# Designing a minibinder against a thioesterase superfamily protein

Our target is a thioesterase superfamily protein from Halobacteriales.

Target sequence: MTGPSKTSSERVLAETGLLSWLGITIVEESEGNAVLRLPHRKELTNPNGDTLHGGVLATLLDNAAGTALRTVLKDPETALYATTEMNLSYLRPATGDLRAEARVRRHGRSLAVIEVDIVSERTPGEWTTVVVGRASYYVDEGE

Starting minibinder: GILTFEEFDDKLDESIEEFKELLRENDDGGLSDSQIFALGVSFTSELQSAVDDLFDNDGEVSEDEFEDASLDAILSVLAQ

This is the structural model for those sequences.
């Protein structure tokens, strides 16, 4: 077998209808880090302009954190984990394409904490931070 | 003493491990694996919420307050 292998996170994104519809893709996956992108689309904006809906940003944050978490799990295909807390501060309107940059802050025995920044492209090549946040997970990797 | 942010995450992780050990020691096969997982999630969420409330009310959290919150979370989760 010589074809490329998909990671656990690539399968989650491809196989979850909501995430696939949003257009979320992985730019980078490495131990303790993930970068995801979400292209701006009018369907995802608030009714009165080009600002992306806050729920879209929260969904991106959650999935970026999950992707980073999976990079540090012993076996992401069998581990059990669930988001227990998510905190976001919306700093600026998101009016362009998004990138979410996630970094594992803590990987304890049962608690994982991931920090996430989301940046949006204001004009070509100019990115600004639109969300800072973190996600906490209860994790069970087996006895 | 008053917990720092780093000590808080450490304490939370330790409390979750103690809860899991309590469950294992007292479970003679009455709980399924999914039930045990759900209890871990519930305990973690309850404790995080209780500590958030303490911080909002007092501006800081002592070790004693954390331990009281942990006990309350255990009791709350097991009453479900």
């Amino acid at each position: 077998m010589t074809g490329p292998s998909k990671t656990s996170s690539e399968r989650v994104l491809a196989e979850t209808g909501l995430l696939s519809w949003l257009g979320i893709t992985i730019v980078e996956e490495s131990e303790g880090n993930a970068v995801l992108r979400l292209p701006h689309r009018k369907e995802l904006t608030n009714p009165n302009g080009d600002t992306l809906h806050g729920g879209v940003l929260a969904t991106l944050l959650d999935n970026a954190a999950g992707t980073a978490l999976r990079t540090v799990l012993k076996d992401p295909e069998t581990a059990l984990y669930a988001t227990t807390e998510m905190n976001l501060s919306y700093l600026r309107p998101a009016t362009g394409d998004l990138r979410a940059e996630a970094r594992v802050r803590r990987h304890g025995r049962s608690l994982a904490v991931i920090e996430v920044d989301i940046v949006s492209e204001r004009t070509p090549g100019e990115w600004t931070t639109v969300v800072v946040g973190r996600a906490s997970y209860y994790v069970d990797e087996g006895e | 003493g008053i917990l720092t942010f780093e000590e808080f995450d450490d304490k939370l992780d330790e409390s979750i491990e103690e809860f899991k050990e309590l469950l294992r020691e007292n479970d003679d096969g009455g709980l399924s694996d999914s039930q045990i997982f759900a209890l871990g999630v519930s305990f973690t969420s309850e404790l995080q919420s209780a500590v958030d409330d303490l911080f909002d009310n007092d501006g800081e959290v002592s070790e004693d307050e954390f331990e009281d919150a942990s006990l309350d979370a255990i009791l709350s989760v097991l009453a479900q």

Every structure and every effect on binding described here comes from computation, with nothing measured at the bench.

## Trial 1: E6D and G40E

We begin with E6D and G40E in the binder, and predicted affinity falls. D6 gains a salt bridge to target R105. On helix 2, G40 only grazes target Y138, whereas E40 hydrogen-bonds to it but brings a negative charge near target D140, a possible source of repulsion. Binder E17 also loses its salt bridge to target R109. The starting design remains our template, the best design so far, on which each trial is built and against which it is judged.

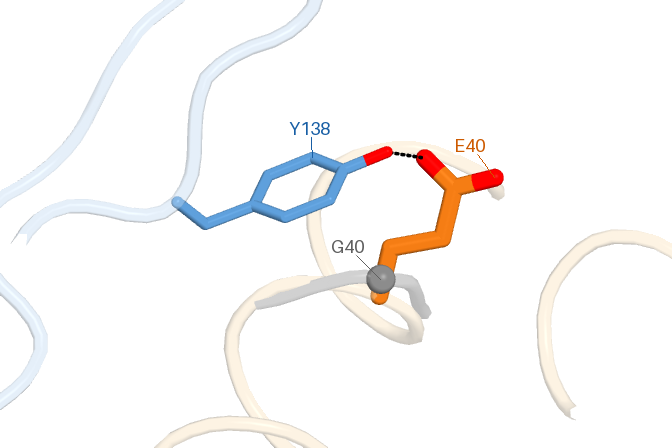
G40E beside target Y138, with the old side chain in gray, the new one in orange and the target in blue. Each close-up shows one of several predicted models, with close polar atoms joined by dashes; the text counts only contacts that most of the models share.

## Trial 2: D13P

With D13P, predicted affinity falls. D13, on helix 1, hydrogen-bonds to the backbone of target R109, S110 and L111. Proline only rests against L111, cannot make those bonds and may distort the helix. Binder D9 also loses contact with target R106, and E17 its salt bridge to target R109. We keep the aspartate.

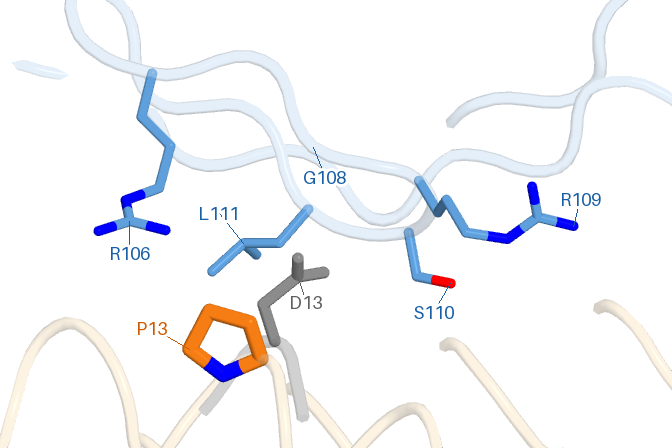
D13P with target R106, G108, R109, S110 and L111.

## Trial 3: F5E, E6D, D9I and L39K

Next come F5E, E6D, D9I and L39K, and predicted affinity rises. Where F5 merely brushes target R105, E5 forms salt bridges with both R105 and R134, and D6 pairs with R105 too. I9 keeps the contact D9 makes with target R106 and extends it to R105 and V113. Position 39 has no lasting contact either way.

Acids facing arginines, with a hydrophobic side chain against a valine, make a plausible explanation, though we cannot divide the credit. All four replacements enter the template.

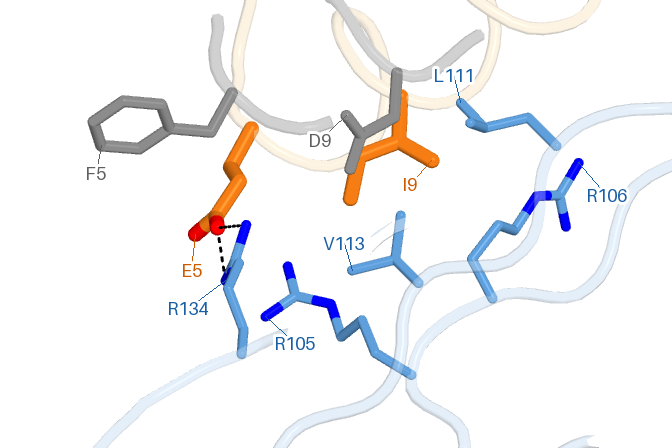
D9I and F5E with target R105, R106, L111, V113 and R134.

## Trial 4: G40W

Predicted affinity falls sharply with G40W. Unlike glycine, the tryptophan lies against target Y138 and D140, but binder F37 loses its own contact with D140. Although binder V41 gains target A82, the likely reading is that the large ring crowds this part of the interface. The template keeps G40.

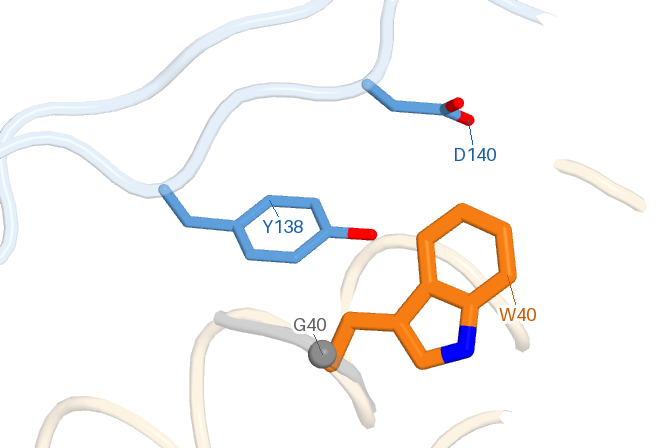
G40W next to target Y138 and D140.

## Trial 5: D10A, D13N, K20F and Q48S

We combine D10A, D13N, K20F and Q48S, and predicted affinity falls steeply. No reliable bound arrangement emerges, so we can only consider what the old side chains do. D10 forms a salt bridge with target R106, D13 holds the target backbone around S110, K20 hydrogen-bonds to S110, and Q48 to target T84 and S136. Disturbing them together probably removes too much polar anchoring. None of these replacements is kept.

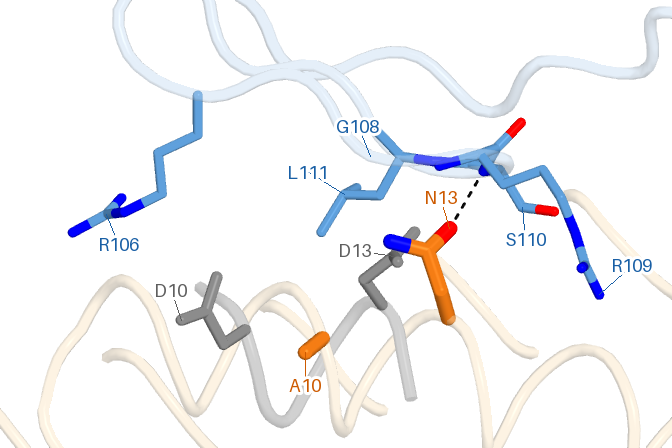
D13N and D10A, shown with target R106 and G108 through L111.

## Trial 6: S34A

S34A leaves predicted affinity about where it is. Neither serine nor alanine at this helix 2 position engages the target consistently. Elsewhere, binder D6 picks up a contact with target R106, to no evident benefit, and the template stands.

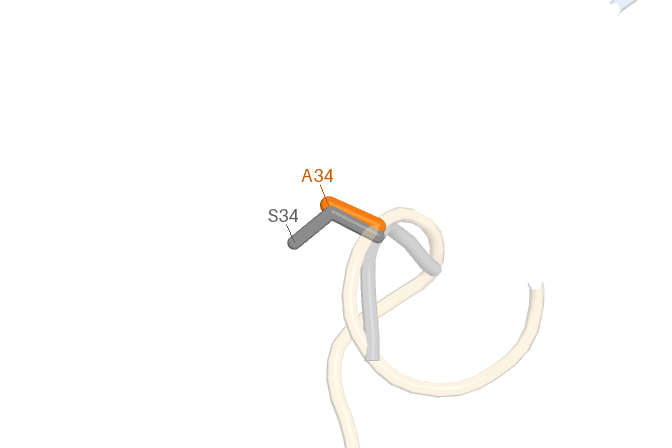
S34A, with no target residue near enough to draw.

## Trial 7: G40E and S49A

When G40E is paired with S49A, predicted affinity falls. E40 again hydrogen-bonds to target Y138 while approaching the like charge of target D140, and position 49 stays out of contact. Glutamate at 40 has now accompanied a fall with different partners, which makes it the likelier cause, although it has not been tested alone. We keep neither replacement.

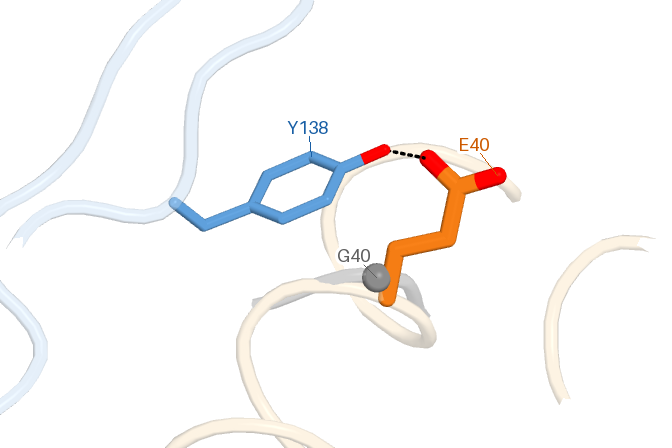
G40E alongside target Y138.

## Trial 8: Q48S

Now we take Q48S on its own, and predicted affinity falls. The glutamine reaches from helix 2 to the target's strands, hydrogen-bonding to T84 and S136 and resting against E85. Serine is polar too, but apparently too short: the bonds vanish and it only skims E85. Q48 stays.

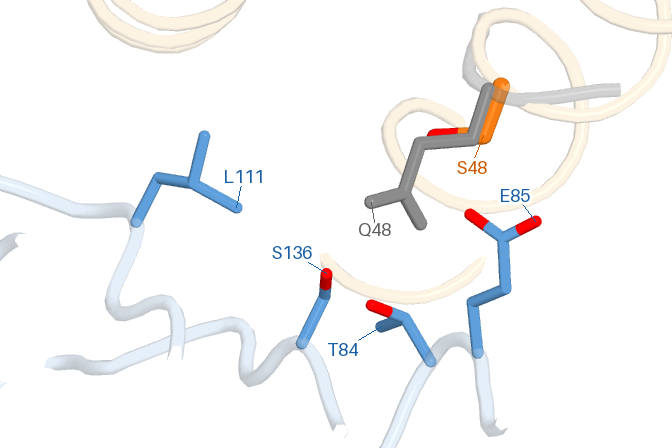
Q48S with target T84, E85, L111 and S136.

## Trial 9: E5Y, D13L, I16P and D52E

Together, E5Y, D13L, I16P and D52E bring a large fall in predicted affinity. Y5 gives up the salt bridges to target R105 and R134. L13 touches target R106, H107 and L111, but without aspartate's backbone hydrogen bonds. P16 loses target S110 and may bend helix 1, where D6, I9 and E17 also lose contacts. E52 gains a salt bridge to target R134 while staying near the negative E85, and this does not rescue the set. The template is unchanged.

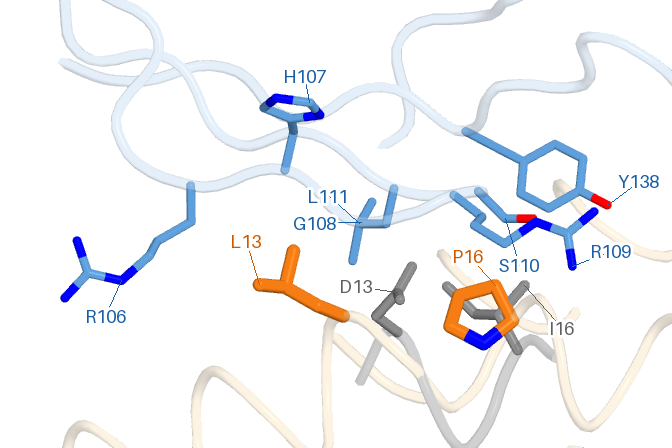
D13L and I16P with target R106 through L111 and Y138.

## Trial 10: K20R and L23I

Predicted affinity holds roughly steady with K20R and L23I. R20 keeps lysine's hydrogen bond to target S110 and adds others, to target Y138 and the backbone of R109 and V139. Binder R24 gains a salt bridge to target D140, while position 23 remains off the interface. So a richer network need not mean tighter predicted binding, and the contacts don't tell us why. We retain K20 and L23.

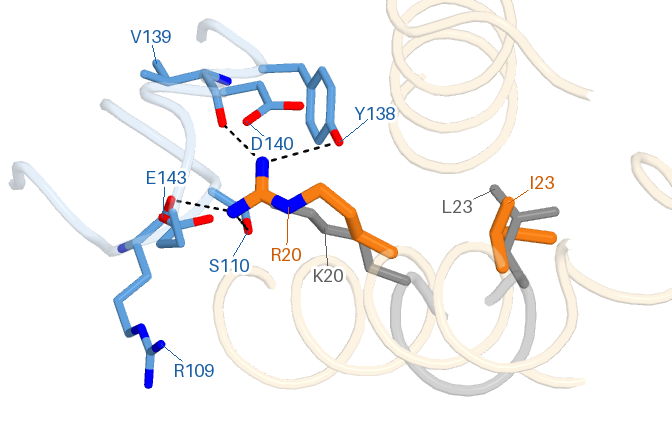
K20R and L23I with target R109, S110, Y138, V139 and D140.

## Trial 11: L12I, K20Y, S45D and Q48N

With L12I, K20Y, S45D and Q48N, predicted affinity falls a long way. The binder cannot be placed with confidence, so its new contacts are unknown. In the template, L12 sits against target L111, K20 bonds to target S110, S45 grazes target T84, and Q48 bonds to T84 and S136. Shortening residue 48 may contribute, as Q48S suggests, but any of the others could matter too. We discard the set.

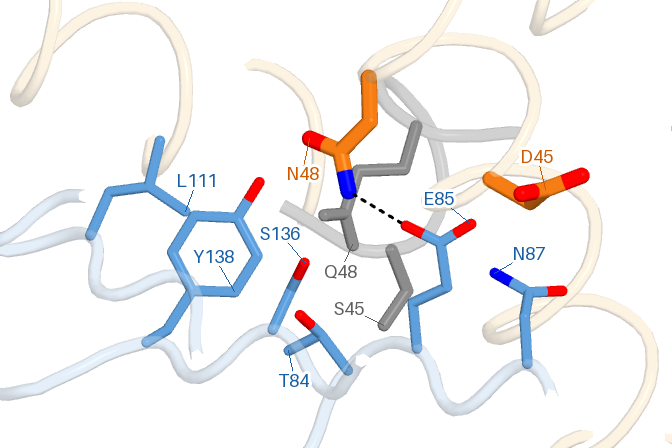
Q48N and S45D, shown with target residues including T84, E85, N87 and S136.

## Trial 12: E17H

E17H makes little difference to predicted affinity. Histidine preserves the contact with target R109 and the hydrogen bond to S110, but drops the salt bridge to R109. Meanwhile, binder K20 and R24 gain salt bridges to target D140. Either the lost pairing matters little or the new ones offset it. E17 remains in the template.

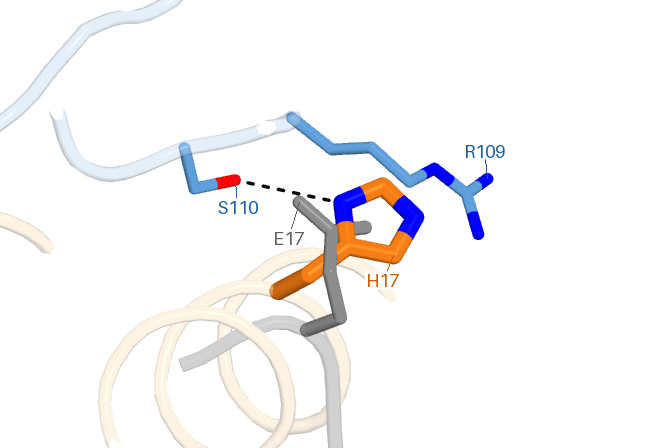
E17H beside target R109 and S110.

## Trial 13: D13E, K20E, S45T and Q48I

We try D13E, K20E, S45T and Q48I, and predicted affinity falls heavily. Look at position 13: glutamate has the same charge and just one more carbon, yet it pairs with target R106 and abandons the backbone hydrogen bonds. Binder I16 and E17 lose contacts with the target's R109–S110 loop as well.

I48 still meets target E85 but cannot hydrogen-bond to T84 or S136. E20 bonds to target S110 and Y138, and T45, like serine, hardly reaches T84. The losses at 13 and 48 are the likeliest causes, and we stay with the template.

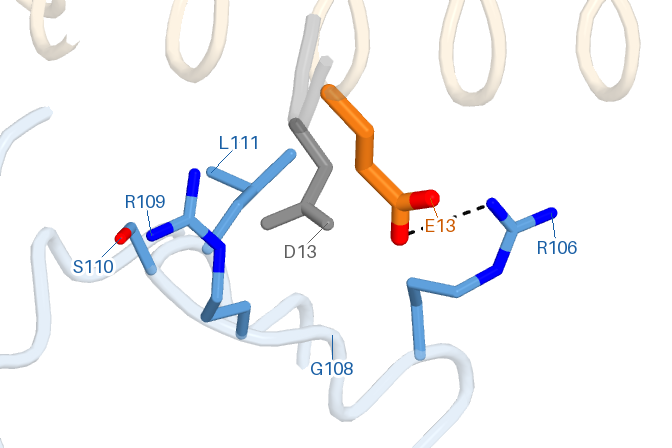
D13E with target R106, G108, R109, S110 and L111.

## Trial 14: D13S and G40L

For D13S with G40L, predicted affinity falls. S13 retains only a faint touch on target L111, with none of the backbone bonds. L40 settles against target Y138, and binder V41 gains target A82, while I9 loses target R105. Earlier trials give us reason to suspect both replacements, and neither goes forward.

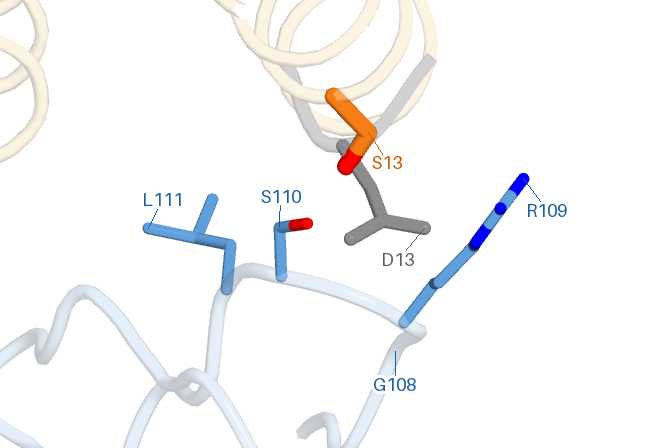
D13S beside target G108 through L111.

## Trial 15: E65D and L71K

On helix 3 we make E65D and L71K, and predicted affinity rises. Neither position has a persistent target contact before or after, so the contacts do not explain the gain. An indirect effect on the binder's fold or surface is conceivable. Both replacements join the template.

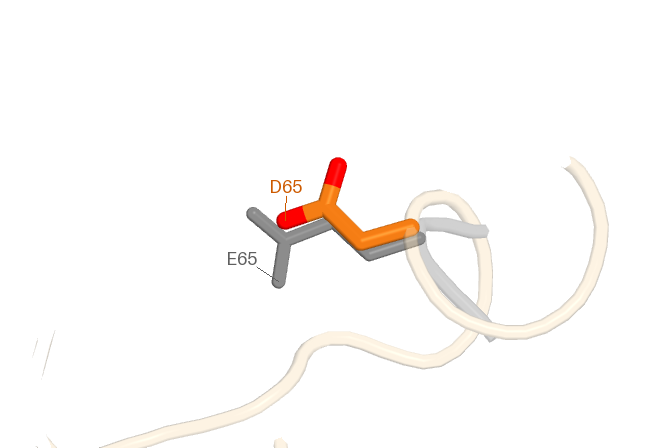
E65D, with no target residue within drawing range.

## Trial 16: L75A

After L75A, predicted affinity is essentially unchanged. This helix 3 position makes no stable contact with the target as either leucine or alanine, which fits the neutral result. We keep the leucine.

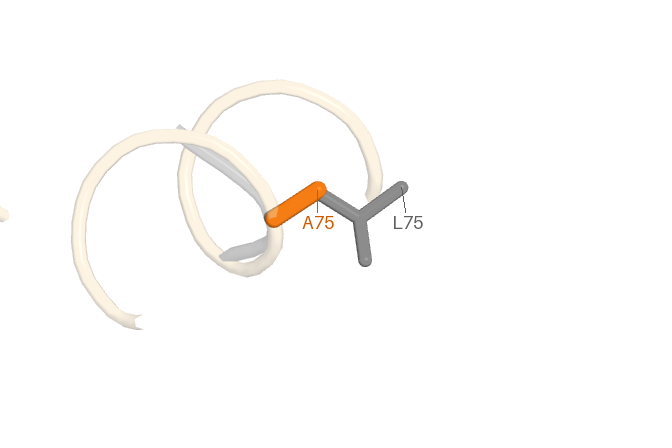
L75A, with no target residue close enough to show.

## Trial 17: E5R and E17I

E5R and E17I produce a steep fall in predicted affinity. Reversing the charge at position 5 removes the salt bridges to target R105 and R134 and puts a positive group near R134. I17 still touches target R109 but loses the hydrogen bond to S110, and binder I9 loses target R105. Charge reversal is the natural suspect, though it is not isolated here. Both glutamates stay.

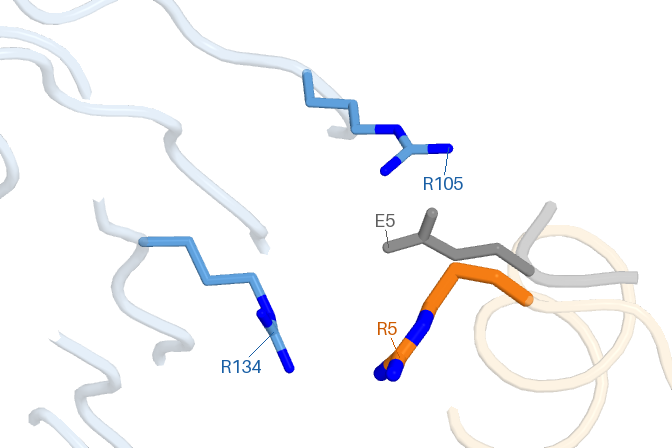
E5R with target R105 and R134.

## Trial 18: N57D

With N57D, in a binder loop, predicted affinity rises. Neither asparagine nor aspartate holds a contact with the target. On helix 2, however, V41 now meets target A82 and T44 meets target Y138, hinting at a change in how the binder sits. That is only an inference, particularly as the V41 contact also appears in trials where predicted affinity falls. N57D goes into the template.

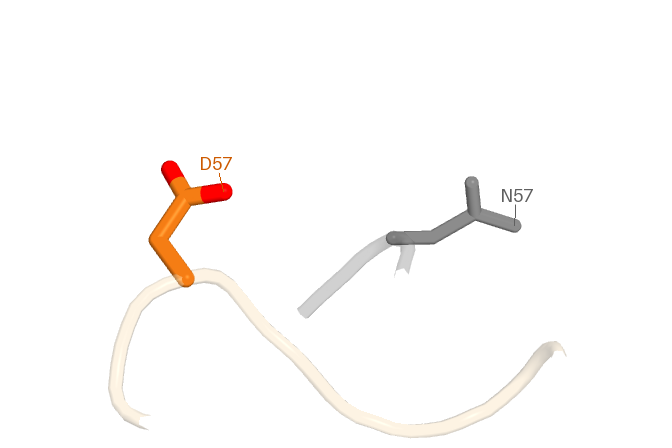
N57D, with the old binder laid onto the new pose and no target residue near enough to draw.

## The design with F5E, E6D, D9I, L39K, N57D, E65D and L71K

This last template is the best design overall. Its predicted affinity is far above that of the starting design, and its interface is modelled with confidence.

Final sequence: GILTEDEFIDKLDESIEEFKELLRENDDGGLSDSQIFAKGVSFTSELQSAVDDLFDDDGEVSEDDFEDASKDAILSVLAQ

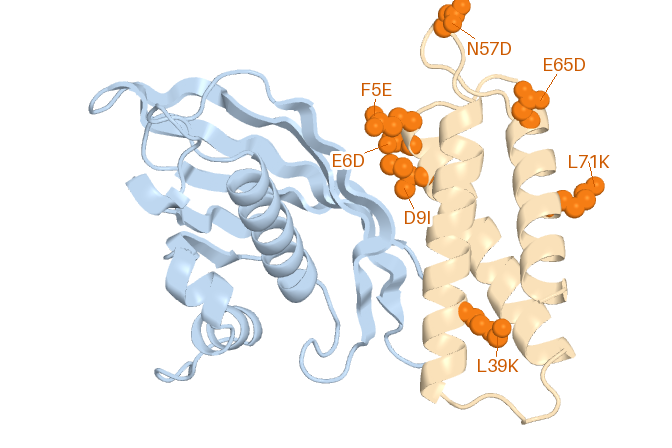
The whole final complex, with the target in pale blue, the binder in pale orange and side chains that differ from the start as orange spheres.

## What this target wants from a binder

Along helix 1, the predictions favor acids facing the target's arginines: E5 with R105 and R134, D6 with R105, and D10 with R106. Beside them they favor aliphatic side chains, with I9 against target V113, L12 against L111, and I16 against L111 and Y138. Position 13 appears to need aspartate, which bonds to the target backbone from R109 to L111. Every design that replaces it has lower predicted affinity, although only proline is tested alone. Binder positions 17 and 20 seem more flexible, tolerating histidine and arginine respectively, each still hydrogen-bonded to target S110.

On helix 2, the favored design lays aromatic F37 across target L80, Y81, A82, Y138 and D140, with V41 and T44 also meeting Y138, though these positions are never varied. The predictions prefer glycine at 40 and a long polar side chain, glutamine, at 48 to reach target T84 and S136. Positions outside the interface can also help, for reasons that remain unclear.

The predictions argue against bulk or negative charge at 40, a shorter or nonpolar residue at 48, proline in the contacting stretch of helix 1, and giving up the glutamate at 5 or the aspartate at 13.